# A nanobody against an EssD-like protein from Brachyspira

The binder covers an exposed loop of the target and, beside it, a helix end and neighbouring strands rich in charged side chains. The target is a type VII secretion system EssD-like domain-containing protein, possibly just one domain of it.

Target sequence: MKKYIFYLMSIFFLLSCKTSMVYNIKGNDDRSHFVKIDRVEYLKPNIKYNIDGTEYNTDTLSRIYKVTRKNSLILSNAKRNNYAQKKIVELYGIKGCDHGGHIIGRQFGGSPNIDNLIPINKSLNIGEMRKTEMEWRDNLNEGNEIKDIIINIEYIYTNMRPNIIKINYTVEKYNTNYKVIKIFTNIAETNN

Starting nanobody: QVQLQESGGGLVQAGGSLRLSCAVSGSTSNIYRTGWYRQAPGKQREFVASINSNGYLSYRDSVKGRFTISRDNAKNTVYLQMNSLKPEDTAVYYCNARVQSSDPGKSGDRYWGQGTQVTVSS

The two are predicted to dock like this:
């Protein structure tokens, strides 16, 4: 019994030694971080992909769990993609209760595609998430920087819908800087 | 490394105009924001205007509609056109550049010029 358990533990250690594939995305036509199944695009599992200086990480279930950016956000006039926002809610959200939320907002040059979208509770998206993005926009418009961004996205077991969103960043002003931590619970609401 | 050289400052009467220039040289390919700050005697340095590598413009509220930032990529020069100048615009004006780090594990640097004096008489 003890010898058999030791062999099983050794096998698990060997199987857990994997390396992530890394994709440096070069323009809109580079879809190498996706796999297509029945004409639907899905993120590849266990990868890193870089888009315009932002790094994204997927777990073994192809869920985005960590997003990082060292350099400051840059304000942009980019337009939304309504189809992709509806798609992420259809795939992994609660229709009628969630929005397709950008991890890095379009006003900061974030991708319009499902590689930068998660389902977010409507009230959270238009409330505290929007407030955070407004703080970023206002700082950038005042000549400050929003940098050292780390967004951790936590899930419950095998659920494809995010449970907790933790946002860390540095606000750098001309003569001072400070770190900010925000933690949001992505409440799963049901139909009324 | 990035070098910044300001020019175009001087003395002007209220209501007048000046055009500041910032010549940018050195390793310019990673610059994502170039802009202007100013500092009046006894005051903190404050943001005036900036232009991002993607062309996005930002202005301090008190200068909106009077100041215009622009860039000439052929000359590697950023301009600040200052119209309808007021005595409260009197300050040393500094050019600033922000670079992305080429090292993926590091934030980029900030670079400053030496400043150019703008004096607006009443």

Numbering is sequential along each chain, not an antibody scheme. All structures and effects on binding are computed, not measured. Each design makes its swaps in the parent, the best design so far, which stays in place unless beaten.

## CDR1 and CDR3 along the target's loop

Is the Y32F, G105P design predicted to bind less well than the parent?

Result: Yes, weaker binding is predicted. In CDR1, Phe32 rests on the target's Ser72 and Ile74 but lacks the hydroxyl that bonded to Glu145. In CDR3, Pro105 leans on the target's Lys70, which glycine only grazed. Either swap could be responsible.

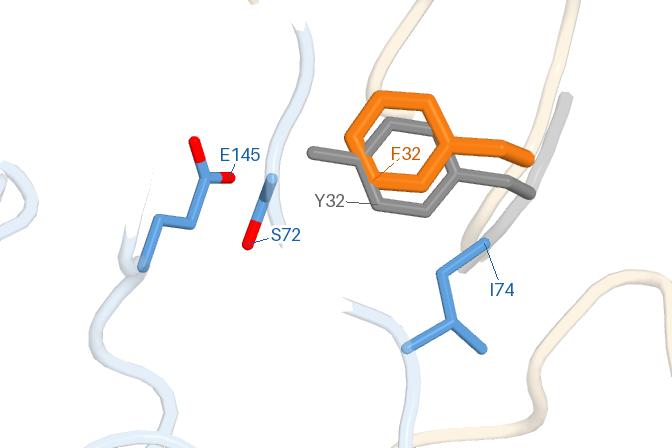
Y32F near Ser72, Ile74 and Glu145, with the old side chain gray, the new one orange and target residues blue. The close-ups each come from a single predicted structure, whose polar contacts are dashed; a bond that most other predictions lack is treated as absent in the text.

State how Y32L with Q100K alters the interaction.

Result: It is predicted to be enhanced, and this design becomes the parent. Leu32 keeps the contact with the target's Ile74, and CDR3's Lys100 lies against Asn71 as glutamine did. Tyrosine's bond to the target's Glu145 is lost again, but the binder's Arg33 now pairs with that acid, perhaps compensating.

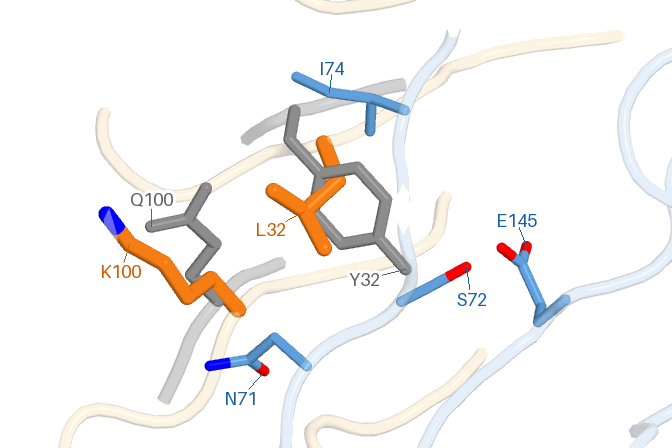
Y32L and Q100K beside the target's Asn71, Ser72, Ile74 and Glu145.

## The helix end and the strands

Say what S58Q with G108S does to the interaction.

Result: It is predicted to loosen greatly, leaving no reliable binding arrangement. In the parent, CDR2's Ser58 hydrogen-bonds to Asn141 on the target's helix, and the backbone of CDR3's Gly108 bonds to Asn71. Both swaps add bulk.

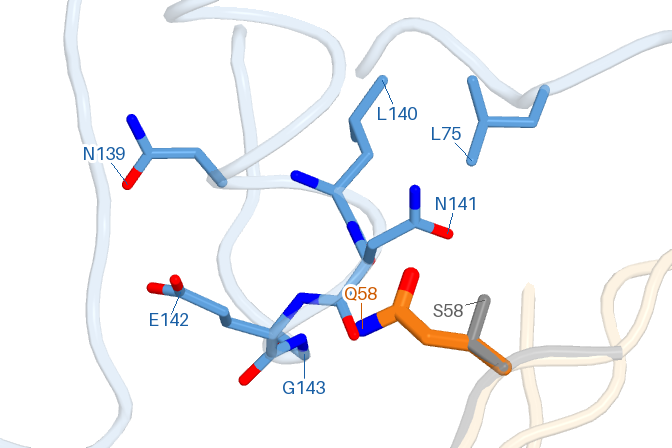
S58Q laid onto the parent's pose, near the target's Leu75 and Asn141.

Briefly: S58N with G108N, and binding?

Result: They impair it severely in the prediction, again with no dependable placement. Glycine allows backbone shapes that other residues resist, so its loss may disturb CDR3, though the swap at 58 could also be the cause.

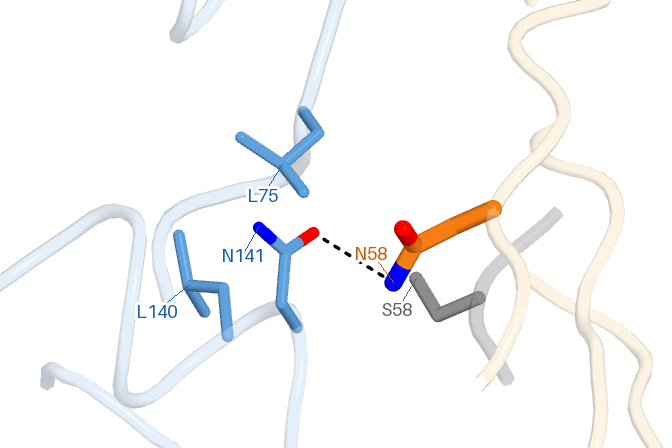
S58N near the target's Leu75, Leu140 and Asn141.

Is the R98N, R110Y design predicted to be a weaker or stronger partner for the target?

Result: Weaker, by prediction. Both CDR3 arginines formed salt bridges with the target's Glu172, and Arg110 with Glu145 as well. Their neutral replacements hydrogen-bond to Glu145, and the binder's Arg33 loses its bridge there. This acidic patch probably favors some positive charge.

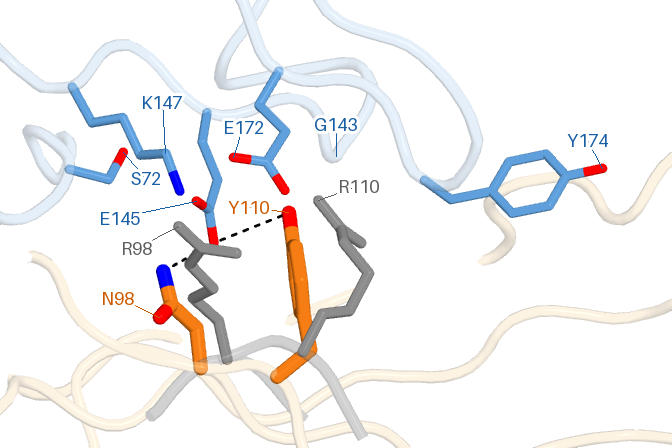
R98N and R110Y near the target's Glu145, Lys147 and Glu172.

Is better or poorer binding expected from R33Q with K106A?

Result: Far poorer binding is expected, with no trustworthy model of the complex. CDR1's Arg33 paired with the target's Glu145 and bonded to the backbone of Leu140 and Asn144, whereas CDR3's Lys106 only brushed Lys70. Arg33 looks the greater loss, but is not tested alone.

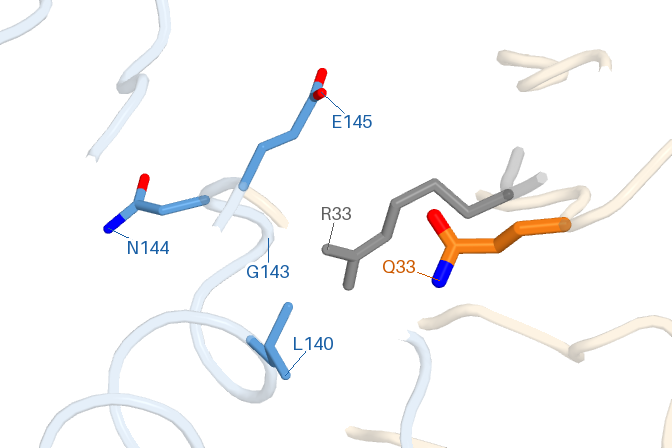
R33Q near the target's Leu140, Gly143, Asn144 and Glu145.

## The CDR2 face and the CDR3 edge

State how N52Q with V99R alters the interaction.

Result: The model has it enhanced, and both swaps carry forward. In CDR2, Gln52 keeps asparagine's bond to the backbone of the target's Leu75, and its longer chain also packs against Ile74 and Leu75. CDR3's residue 99 hardly reaches the target before or after, so the contacts suggest Gln52 without proving it.

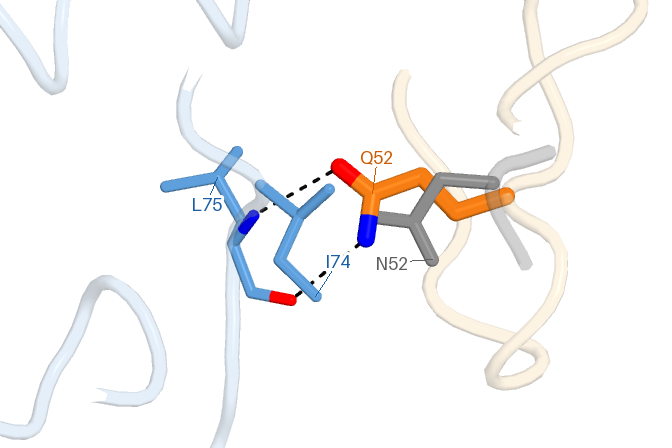
N52Q beside the target's Ile74 and Leu75.

Say what S58T with S101R does to the interaction.

Result: It is expected to loosen. Thr58 still touches the target's Asn141 but drops the hydrogen bond. CDR3's Arg101 keeps its backbone bond to Asn71, reaches Lys70 and pairs with Asp148, yet approaches the like-charged Lys147. The binder's framework residues Tyr37 and Arg45 also lose contacts with the target's Tyr174, so the gains come with costs.

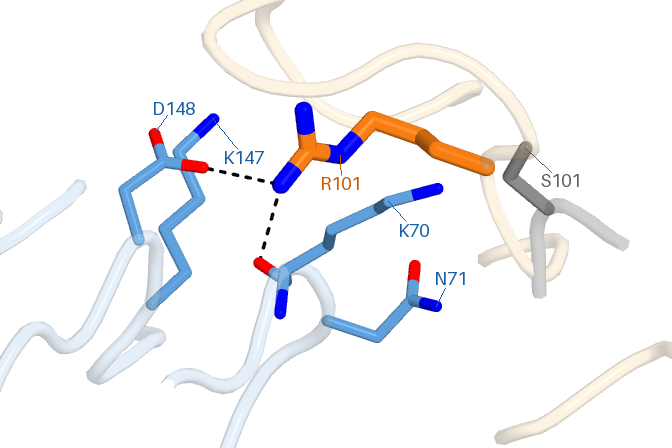
S101R among the target's Lys70, Asn71, Lys147 and Asp148.

Briefly: L32K with R110P, and binding?

Result: They impair predicted binding badly, and no convincing complex emerges. Leu32 has no stable contact in this parent, while Arg110 pairs with the target's Glu145. Proline removes that charge and may distort CDR3, and the added lysine could contribute too.

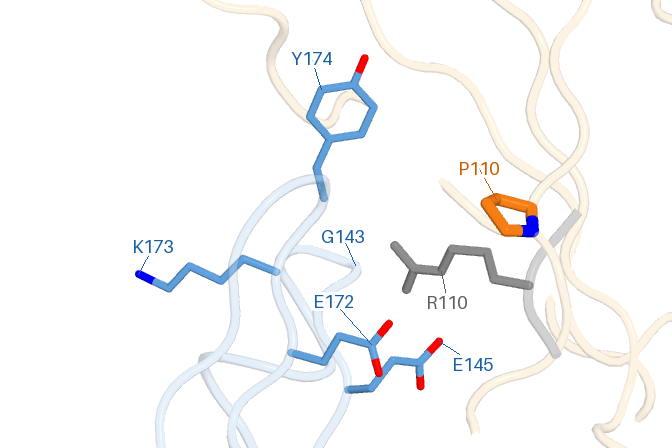
R110P near the target's Gly143, Glu145 and Glu172.

Is the S58I, R98Y design expected to be a weaker or stronger partner?

Result: Stronger, the prediction indicates, and it becomes the parent. Ile58 gives up the hydrogen bond to the target's Asn141 but packs between that residue and the nonpolar Leu75. Tyr98 trades salt bridges for packing on Ser72 and Glu145 and a bond to Ser72's backbone, and removes a positive charge from beside Lys147. The binder's Arg33 also gains bonds to the target's Ser72 and Leu73. The credit cannot be divided between the swaps.

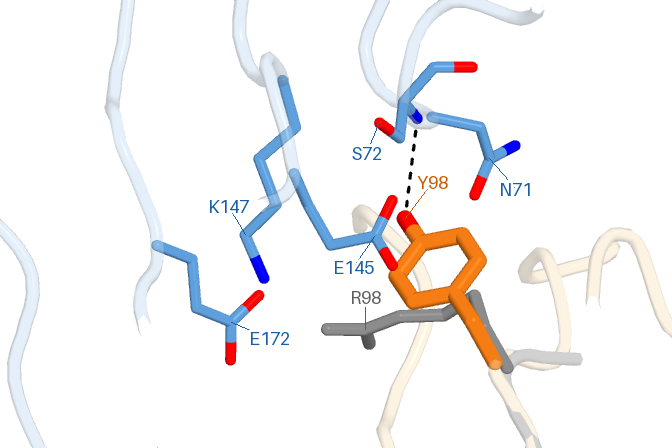
R98Y near the target's Ser72, Glu145, Lys147 and Glu172.

## Between the loop and Glu145

Is the R33Y, Y56I design predicted to bind better than the parent?

Result: No, weaker binding is expected. Tyr33 bonds to the target's Glu145 but gives up the salt bridge and the links to Ser72 and Leu73. In CDR2, Ile56 covers the target's Leu75 and Ser76 but no longer Asn77. Both swaps appear to loosen the hold on the loop.

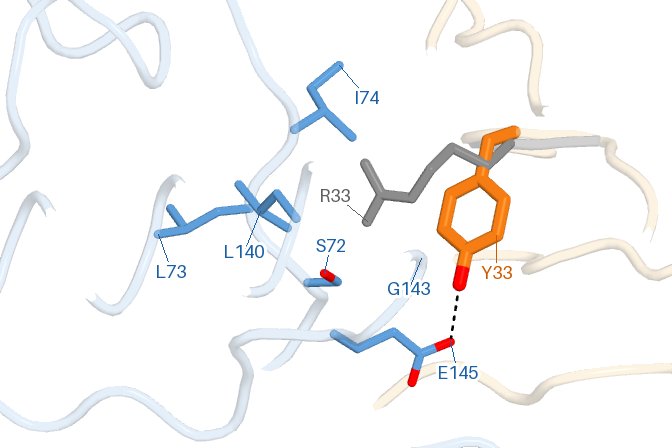
R33Y near the target's Ser72, Leu73 and Glu145.

State how L32Q with R33T alters the interaction.

Result: It is predicted to be about unchanged, so the parent stays. Thr33 makes no lasting contact, but Gln32 keeps leucine's packing on the target's Ile74 and adds bonds to the backbone of Ser72 and Leu73. The binder's Tyr98 also bonds to Asn71. Glutamine seems to take over arginine's hold on the loop.

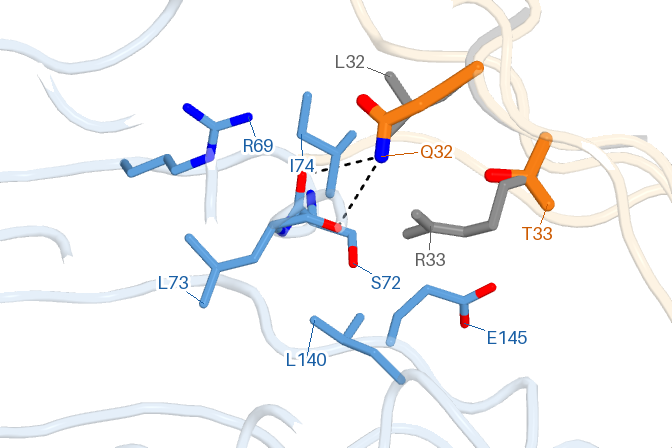
L32Q and R33T near the target's Ser72, Leu73, Ile74 and Glu145.

Say what R33Y with Y98E does to the interaction.

Result: It loosens sharply in the model. Tyr33 again replaces the salt bridge to the target's Glu145 with a hydrogen bond. Glu98 loses tyrosine's contacts with Ser72 and puts a negative charge beside Glu145. Repulsion plausibly explains why this design fares worse than the earlier one containing R33Y.

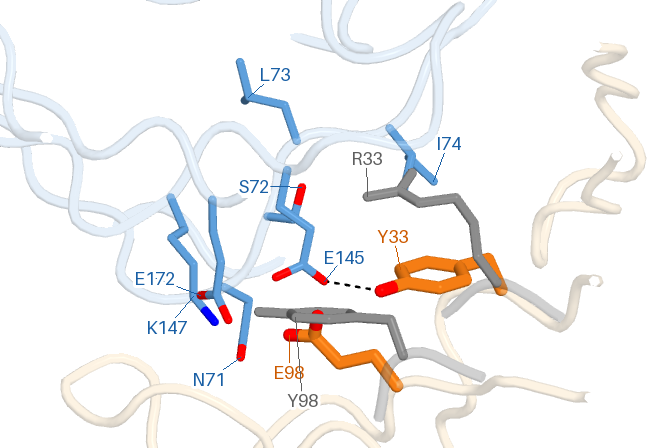
Y98E and R33Y near the target's Ser72, Glu145 and Glu172.

Briefly: R33L with S107R, and binding?

Result: They are predicted to impair it greatly. Leu33 has no steady partner, and the binder's Leu32 slips off the target's loop. CDR3's Ser107 bonded to the target's Lys147 and Asp148, whereas arginine pairs with Asp148 and Glu172 but crowds Lys147 with like charge. The new salt bridges apparently cannot offset these costs.

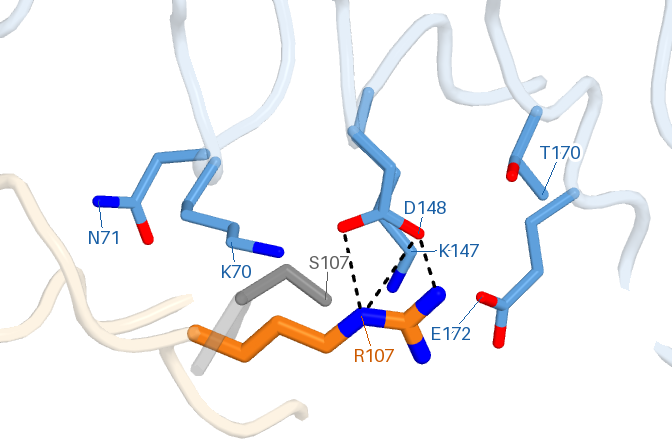
S107R near the target's Lys70, Lys147, Asp148 and Glu172.

## The base of CDR3 and the loop's far end

Is the Y56H, R110S design modelled as a weaker or stronger partner?

Result: Weaker, it is predicted. His56 touches the target's Leu75 but leaves Ser76 and Asn77, which the larger tyrosine covered. Ser110 bonds to Glu172, losing arginine's salt bridge to Glu145 and its bond to the Gly143 backbone.

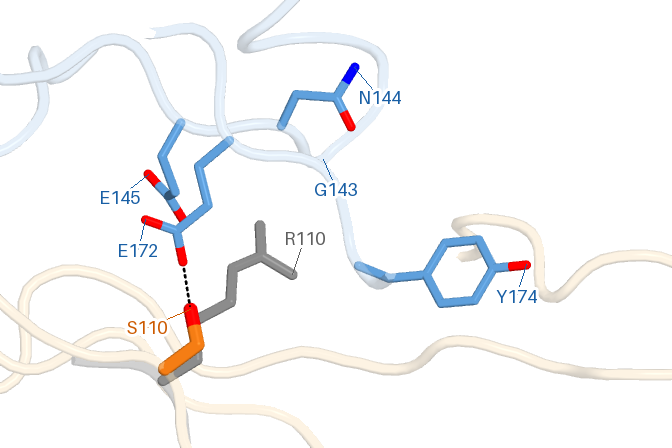
R110S near the target's Gly143, Glu145 and Glu172.

Is the G108H, R110L design expected to bind more or less tightly than the parent?

Result: It is expected to bind much less tightly, with no reliable pose. Gly108's backbone bonded to the target's Asn71 and Lys147, where a ring may not fit, and leucine cannot pair with Glu145 as Arg110 did.

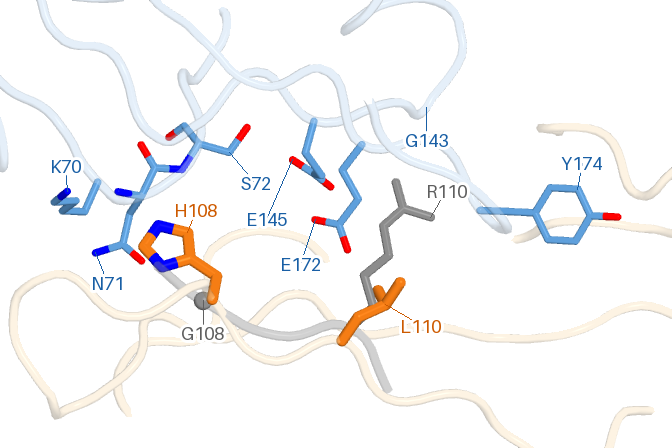
G108H and R110L laid onto the parent's pose, near the target's Asn71, Gly143 and Glu145.

State how L32R with Q52N alters the interaction.

Result: It is greatly diminished in the prediction. Arg32 abandons the target's Ser72 and Ile74 and lies near Arg69, which likely repels it. Asn52 touches Ile74 but loses both packing and hydrogen bonding at Leu75. Earlier parents tolerated Asn52, so the added charge is the likelier cause.

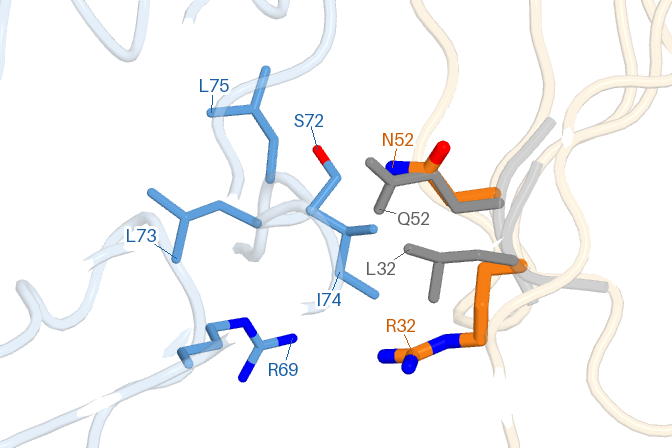
L32R and Q52N near the target's Arg69, Ile74 and Leu75.

Say what Y98L with R110G does to the interaction.

Result: It is predicted to loosen. Leu98 still packs on the target's Glu145 but loses Ser72, and Gly110 holds nothing steadily. The binder's Arg33 shifts from the loop to the backbone of the target's Gly143 and Asn144, leaving Glu145 without a salt bridge from either position.

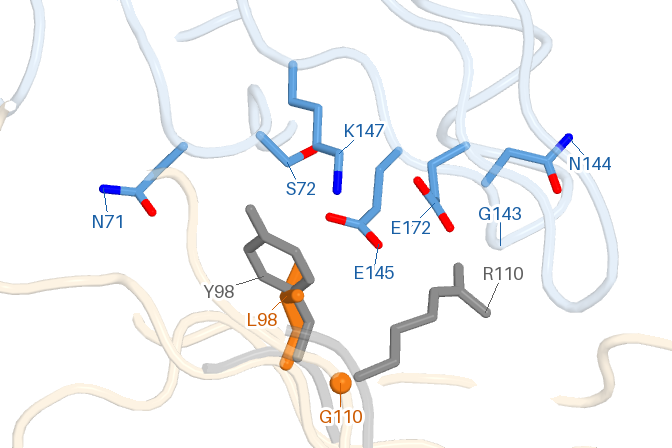
Y98L and R110G near the target's Ser72, Gly143 and Glu145.

## The whole interface

The best design carries Y32L, N52Q, S58I, R98Y, V99R and Q100K. It is predicted to bind far better than the starting nanobody, with a confidently modelled interface.

Final nanobody: QVQLQESGGGLVQAGGSLRLSCAVSGSTSNILRTGWYRQAPGKQREFVASIQSNGYLIYRDSVKGRFTISRDNAKNTVYLQMNSLKPEDTAVYYCNAYRKSSDPGKSGDRYWGQGTQVTVSS

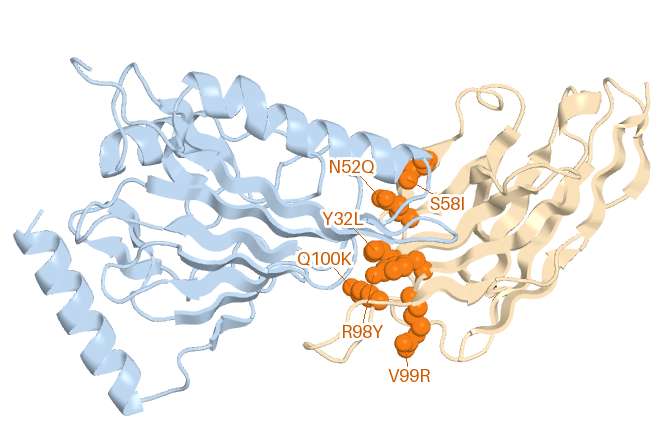
The final complex, with the target pale blue, the binder pale orange and side chains that differ from the start as orange spheres.

Because the swaps come in pairs, each preference is an inference. Along the target's loop from Ser72 to Asn77, the predictions favor packing combined with backbone hydrogen bonds: binder Leu32, Gln52, Tyr56, Ile58 and Tyr98. At the target's Glu145 they favor positive charge from Arg110 and Arg33, although Gln32 with Thr33 does about as well as Leu32 with Arg33.

Near the target's Asn71 and Lys147, they favor small binder residues: Ser101, Ser107 and especially Gly108. The framework's Tyr37, Phe47, Arg45 and Trp112 complete the interface at the target's helix end and Tyr174, though none is varied.

The predictions disfavor positive charge at binder position 32, an acid at 98, arginine at 101 or 107 beside the target's Lys147, smaller side chains at 56, and every tested replacement of Gly108 or Arg110.